Scientist: The target is dUTP diphosphatase from Bacillaceae.

Target sequence: MNILKLFKNKKVRGFEVLNDFKEHFENFSVLKPTRKTLNAAGYDIAAVGDYVIPPNSKAIINTGLTAYMKEDEWLALFVRSGLAYGKDLTLQNATGVIDADFYGNHIRILLRNEGTEPFVVNHGDRIAQGIFLPYLTADDDYASELRTGGFGSTGGVSAA

Starting binder: MRILQTMVKESPEELSEEEIQEGREMALSYFPGVEPADAIKVSKEYDPDSGTYLYYFEAEREA

The complexes discussed here are models, and every binding outcome is a prediction drawn from them.

What happens if the binder takes K to E at position 9 and E to D at position 10?

Colleague: Predicted affinity decreases sharply. Position 9 only grazes target S57 either way. Binder E10, however, forms a salt bridge with target R112, a backbone hydrogen bond to S57, and packing against S57 and K58. D10 merely brushes them, perhaps because it is one carbon shorter.

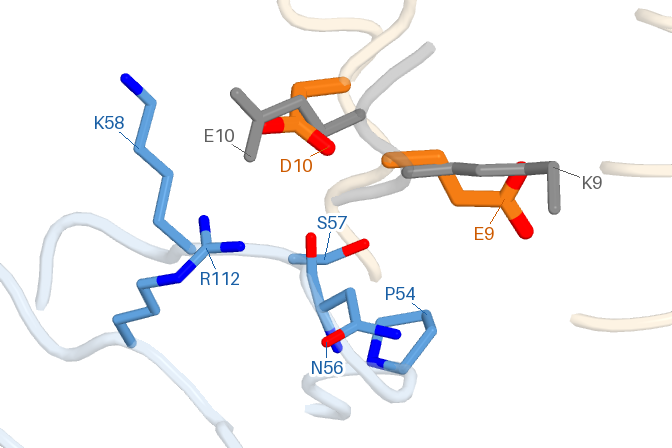
E10D and K9E near target S57, K58 and R112, with old side chains gray, new ones orange and target residues blue. Here and below, any dashes link polar atoms that lie close in one sampled model; the description keeps to bonds found in a majority of the models.

Scientist: What about S to V at position 50, L to K at 54 and R to H at 61?

Colleague: That mutant is expected to be a much weaker binder, with no reliable placement on the target. Originally, binder S50 grazes target K58, L54 packs against it, and R61 pairs with target D50. Lysine could repel K58, while histidine is short and mostly uncharged.

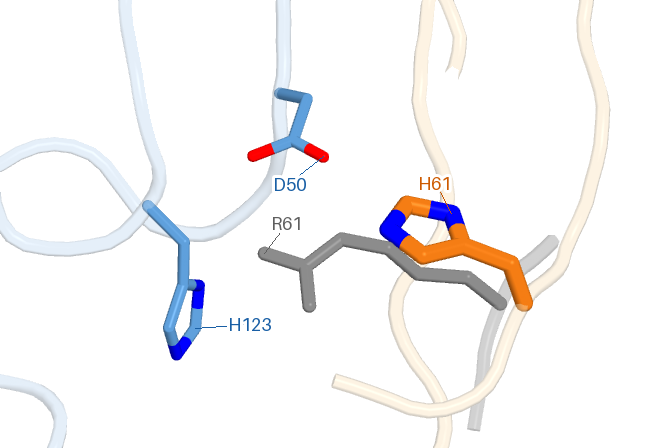
R61H, overlaid on the earlier pose, near target D50 and H123.

Scientist: And V to T at position 8, E to Q at 10 and Y to H at 30?

Colleague: These are predicted to be neutral. Position 8 still touches lightly. Q10 keeps the hydrogen bond to target S57 but loses the R112 salt bridge, so that charge pair seems dispensable here. H30 retains target V52 and V120 but not P118, and binder L54 leaves target K58.

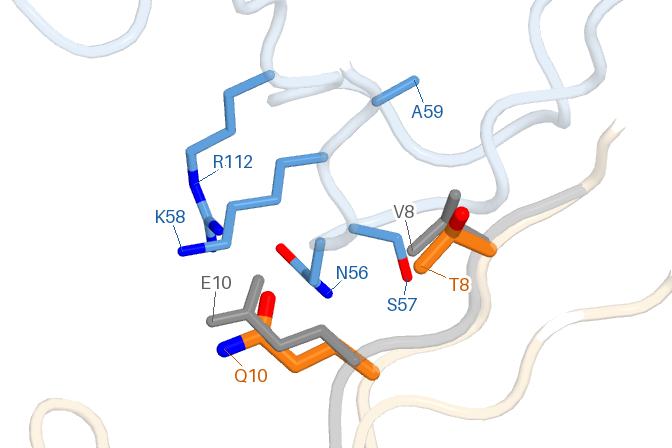
E10Q and V8T near target S57, K58, A59 and R112.

Scientist: How do Q to L at position 5, M to L at 7 and R to M at 61 fare?

Colleague: They are predicted to be strongly deleterious, and the docking becomes uncertain. Binder Q5 and R61 give target D50 a hydrogen bond and a salt bridge, which neither nonpolar replacement can supply. Branched leucine may also fit target V52 and P54 differently from flexible M7.

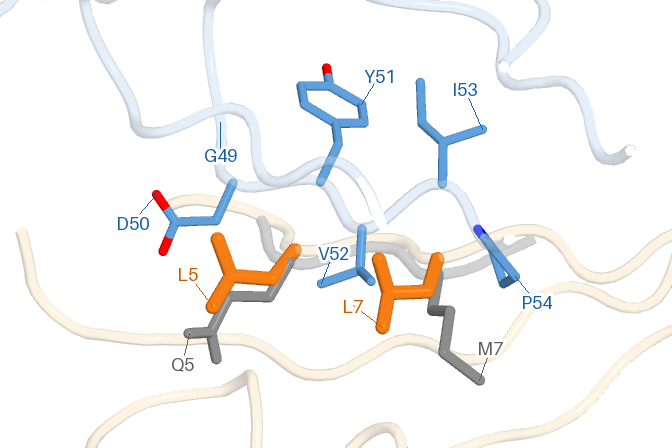
M7L and Q5L, overlaid on the earlier pose, beside target D50, V52 and P54.

Scientist: Suppose we take I to Q at position 3, M to S at 7 and Y to W at 30?

Colleague: Predicted affinity falls steeply, with no convincing complex. Binder I3 normally rests on target G49 and H123, while M7 and Y30 cover the nonpolar patch of target V52, P54, P118 and V120. Two polar replacements and a larger ring could each disturb that packing.

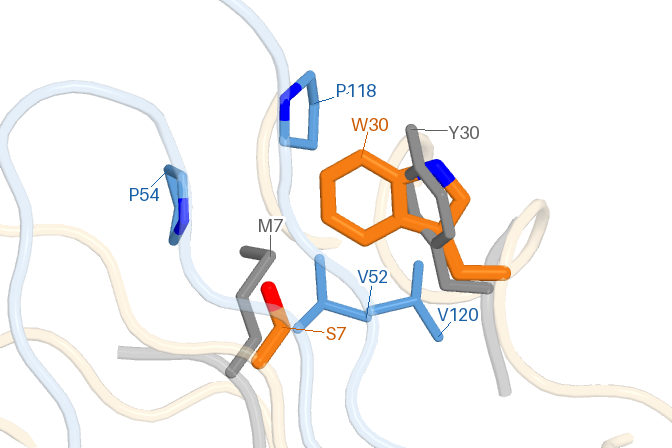
Y30W and M7S near target V52, P54, P118 and V120.

Scientist: What of R to I at position 2 and L to W at 4?

Colleague: Predicted affinity is essentially unchanged. Position 2 still skims target H24. W4 keeps the backbone hydrogen bond to target D50 and adds packing on F21, without evident benefit.

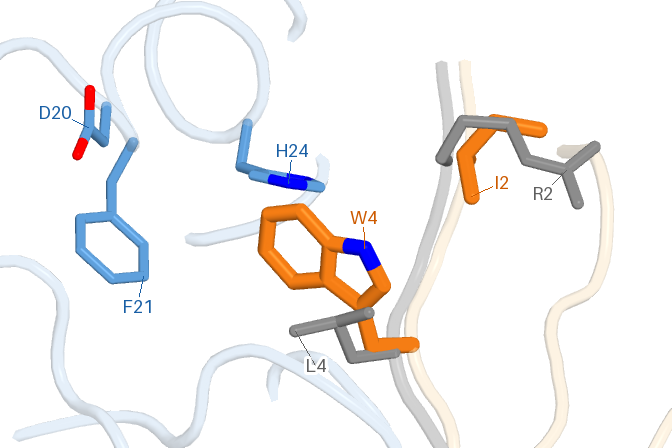
L4W and R2I near target D20, F21 and H24.

Scientist: And L to Q at position 4 with Q to E at 5?

Colleague: We expect a weaker binder. Q4 preserves the backbone bond, but E5 swaps a hydrogen bond to target D50 for a nearby negative charge. Repulsion plausibly outweighs two new hydrogen bonds, from binder V8 to target V52 and binder S50 to target K58.

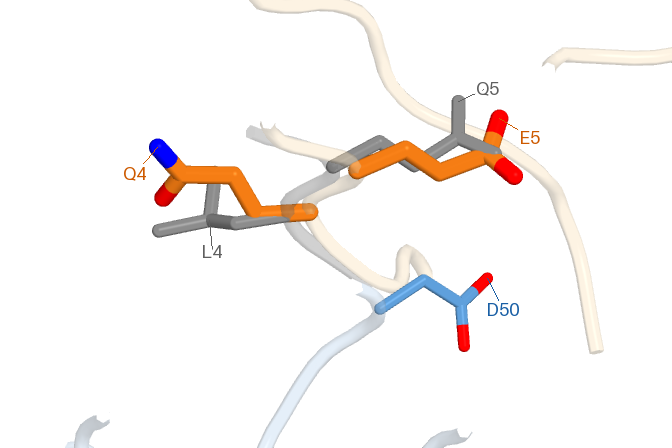
L4Q and Q5E beside target D50.

Scientist: What comes of I to F at position 3, S to G at 50 and L to T at 54?

Colleague: The set is predicted to be highly deleterious, leaving the binder's position unresolved. Phenylalanine may be too bulky for I3's place against target G49 and H123. Threonine offers target K58 less nonpolar surface than L54, and glycine could loosen the binder's loop.

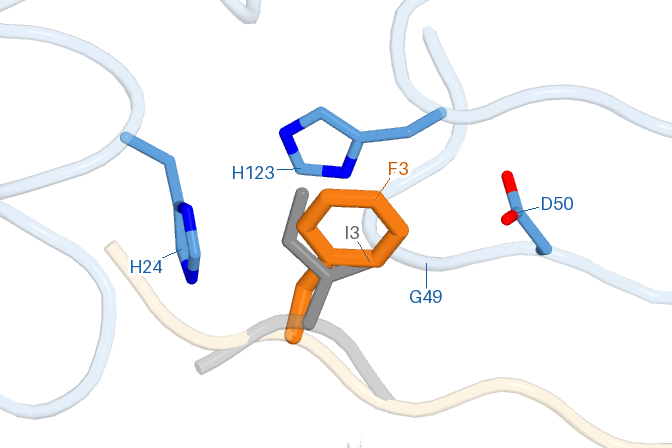
I3F near target H24, G49, D50 and H123.

Scientist: How about M to E at position 7, S to R at 50 and L to I at 54?

Colleague: This should be a far weaker binder, and no dependable arrangement emerges. Glutamate would bring charge to M7's nonpolar site on target V52 and P54. Arginine adds positive charge near target K58, and isoleucine reshapes the packing there.

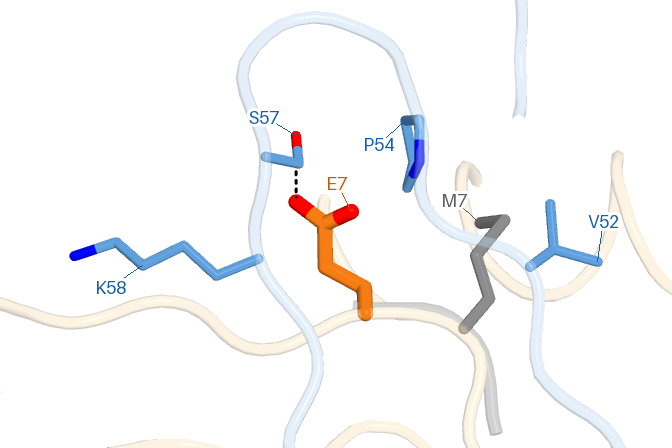
M7E near target V52, P54, S57 and K58.

Scientist: And Q to Y at position 5 with F to T at 31?

Colleague: Predicted affinity drops greatly, and the binding mode is unclear. Tyrosine may crowd target D50, where Q5 hydrogen-bonds, while small threonine probably cannot cover target V52 as F31 does.

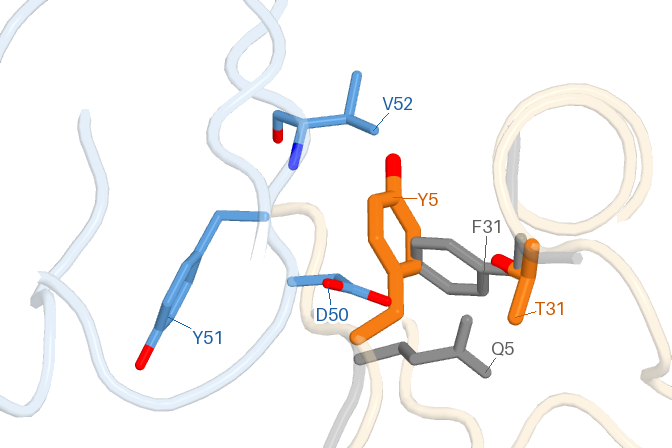
Q5Y and F31T, overlaid on the earlier pose, near target D50, Y51 and V52.

Scientist: What about D to K at position 47 and L to A at 54?

Colleague: They are predicted to be deleterious. Binder D47 pairs with the charged tip of target K58, and L54 packs against the same residue. Neither replacement holds a lasting contact, suggesting that engaging this lysine matters.

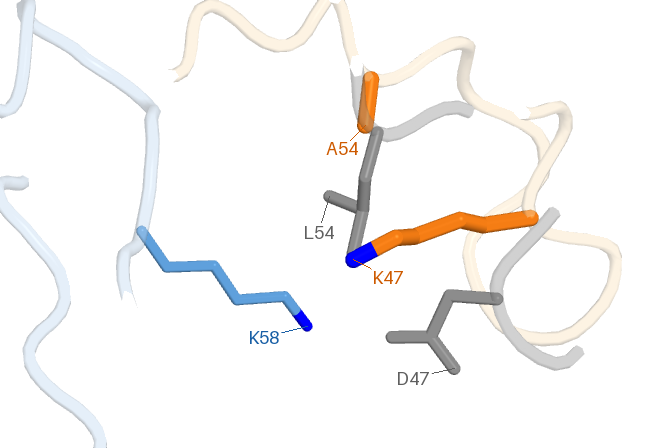
D47K and L54A near target K58.

Scientist: How does L to E at position 4 with V to T at 8 turn out?

Colleague: Predicted affinity increases, and this becomes the running best. E4 keeps the backbone bond to target D50. Where V8 only grazed the target, T8 makes a backbone hydrogen bond with V52 and packs on K58 and A59. That may secure the binder's first strand, though T8 made only light contacts in an earlier mutant, so it cannot take sole credit.

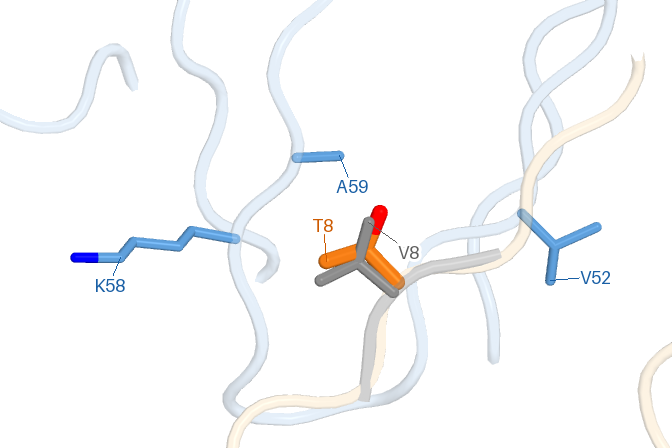
V8T beside target V52, K58 and A59.

Scientist: From there, what about I to N at position 3 and T to E at 8?

Colleague: The mutant is expected to be a much weaker binder, without a trustworthy complex. Asparagine removes I3's nonpolar surface from target G49 and H123. Glutamate may be too long or too charged for T8's spot beside target A59.

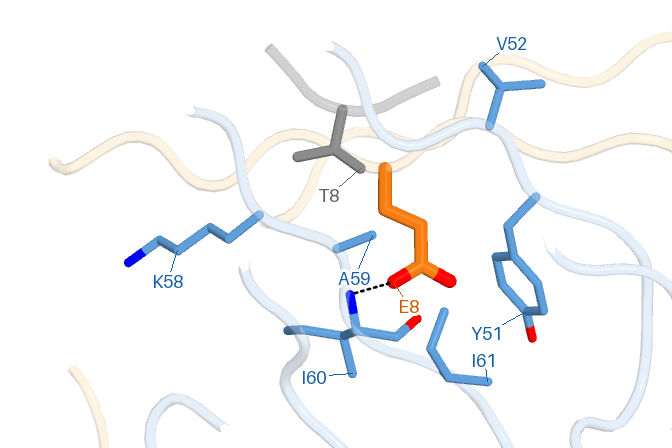
T8E near target Y51, V52, K58 and A59.

Scientist: And M to F at position 7 with Y to F at 30?

Colleague: That is predicted to be strongly deleterious. F7 still meets target V52 and P54, but F30 loses V120. Binder M26 also leaves target P54 and P118, and T8 leaves K58, although E10 gains a salt bridge to that lysine. The rigid ring at 7 may displace its neighbours, but the missing hydroxyl at 30 could also contribute.

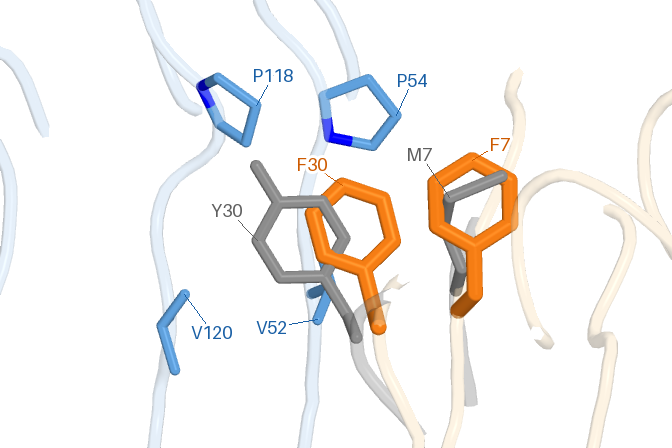
Y30F and M7F against target V52, P54, P118 and V120.

Scientist: What happens with M to Y at position 1 and T to M at 6?

Colleague: Predicted affinity decreases. Y1 keeps M1's packing on target E23, H24 and N27 and adds a hydrogen bond to S29. M6 retains the backbone bonds to target D50 and V52 but loses T6's packing on Y51, which may be the greater cost.

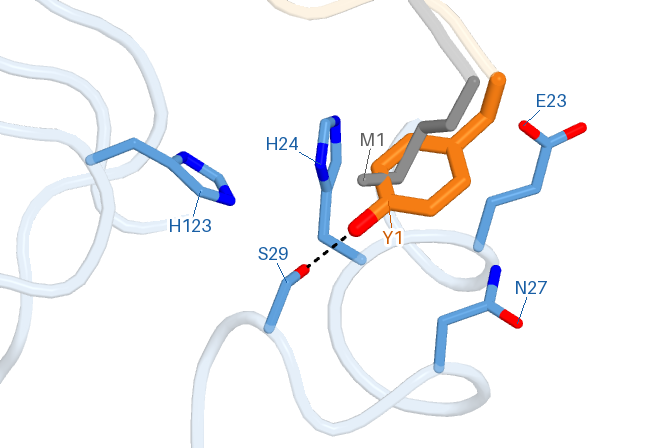
M1Y near target E23, H24, N27 and S29.

Scientist: Suppose it is R to Q at position 2, M to T at 7 and E to K at 10?

Colleague: A much weaker binder is expected, with no well-defined placement. R2 only skims target H24, so the others are likelier causes. Threonine shortens M7's reach over target V52 and P54, and lysine puts positive charge beside target K58 and R112.

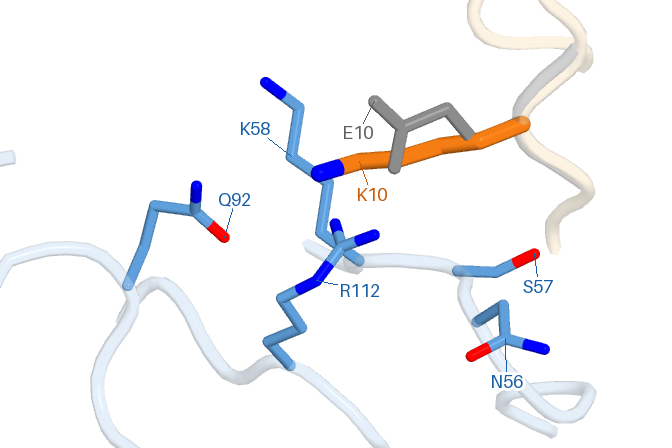
E10K, overlaid on the earlier pose, near target S57, K58 and R112.

Scientist: What about E to L at position 4, T to V at 8 and K to E at 41?

Colleague: Predicted affinity decreases markedly. The backbone bonds to target D50 and V52 survive, and V8 trades packing on target K58 for a backbone hydrogen bond to S57. Position 41 has no persistent target contact either way. These shifts do not explain so large a drop.

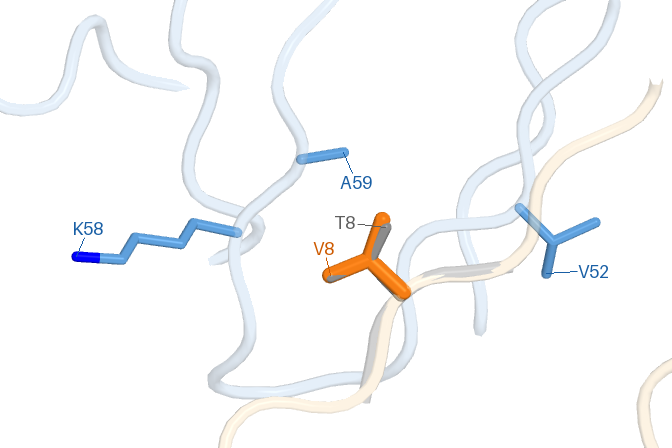
T8V beside target V52, K58 and A59.

Scientist: And E to D at position 4, L to F at 54 and R to K at 61?

Colleague: Together they are predicted to be severely deleterious. Yet D4 keeps its backbone bond to target D50, K61 keeps the salt bridge to it, and F54 still packs on target K58. Binder M26 loses target P54 and P118, hinting at a shifted helix, but the responsible replacement is unclear.

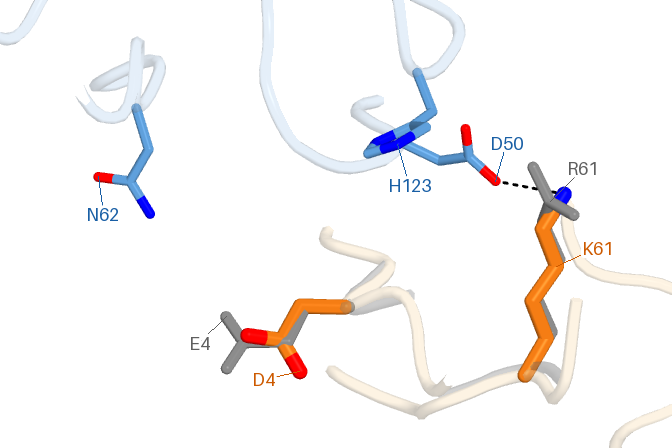
E4D and R61K near target D50, N62 and H123.

Scientist: How about R to K at position 2, T to I at 6 and P to K at 32?

Colleague: This is expected to be a stronger binder and becomes the running best. I6 keeps the backbone bonds to target D50 and V52 and the packing on Y51. Isoleucine is branched like threonine but more hydrophobic, which may suit that ring. K2 still skims target H24, K32 newly brushes N122, and binder Q5 loses its hydrogen bond to D50. The contacts do not single out a cause.

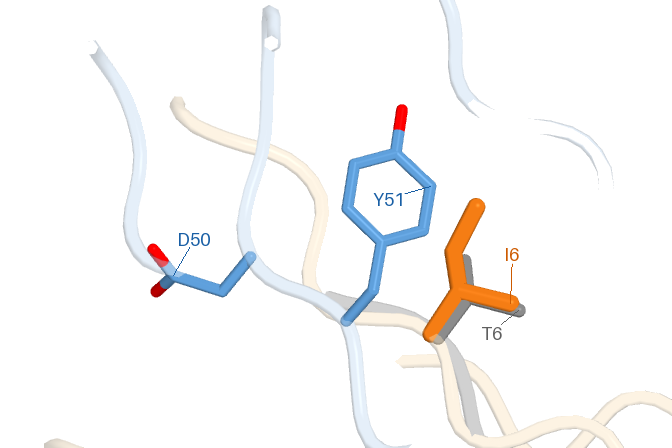
T6I beside target D50 and Y51.

Scientist: Which design is best overall?

Colleague: That one, with higher predicted affinity than the start and a confidently modelled interface. It carries forward K2, E4, I6, T8 and K32.

Its sequence is: MKIEQIMTKESPEELSEEEIQEGREMALSYFKGVEPADAIKVSKEYDPDSGTYLYYFEAEREA

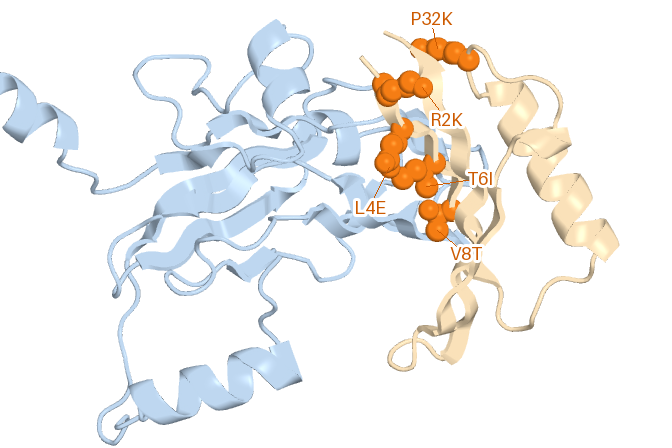
The final complex, with the target pale blue, the binder pale orange and side chains that differ from the start as orange spheres.

Scientist: So what does this target want from a binder?

Colleague: The predictions favor a strand whose positions 4, 6 and 8 pair through the backbone with target D50 and V52. They favor glutamate at 4, isoleucine at 6 against target Y51, and threonine at 8 against A59. Binder I3 supplies nonpolar packing on target G49 and H123, while M7, M26 and Y30 cover the patch around target V52, P54 and P118.

They also favor complementary charges, with binder R61 facing target D50, and binder D47, supported by L54, facing target K58. Position 10 appears to need the length of glutamate or glutamine to reach target S57.

Most replacements came in groups, so individual preferences remain inferences. Still, the predictions argue against like charges near target D50, K58 or R112, against polar or aromatic replacements at binder positions 3 and 7, and against changes that pull M26 off the target's prolines.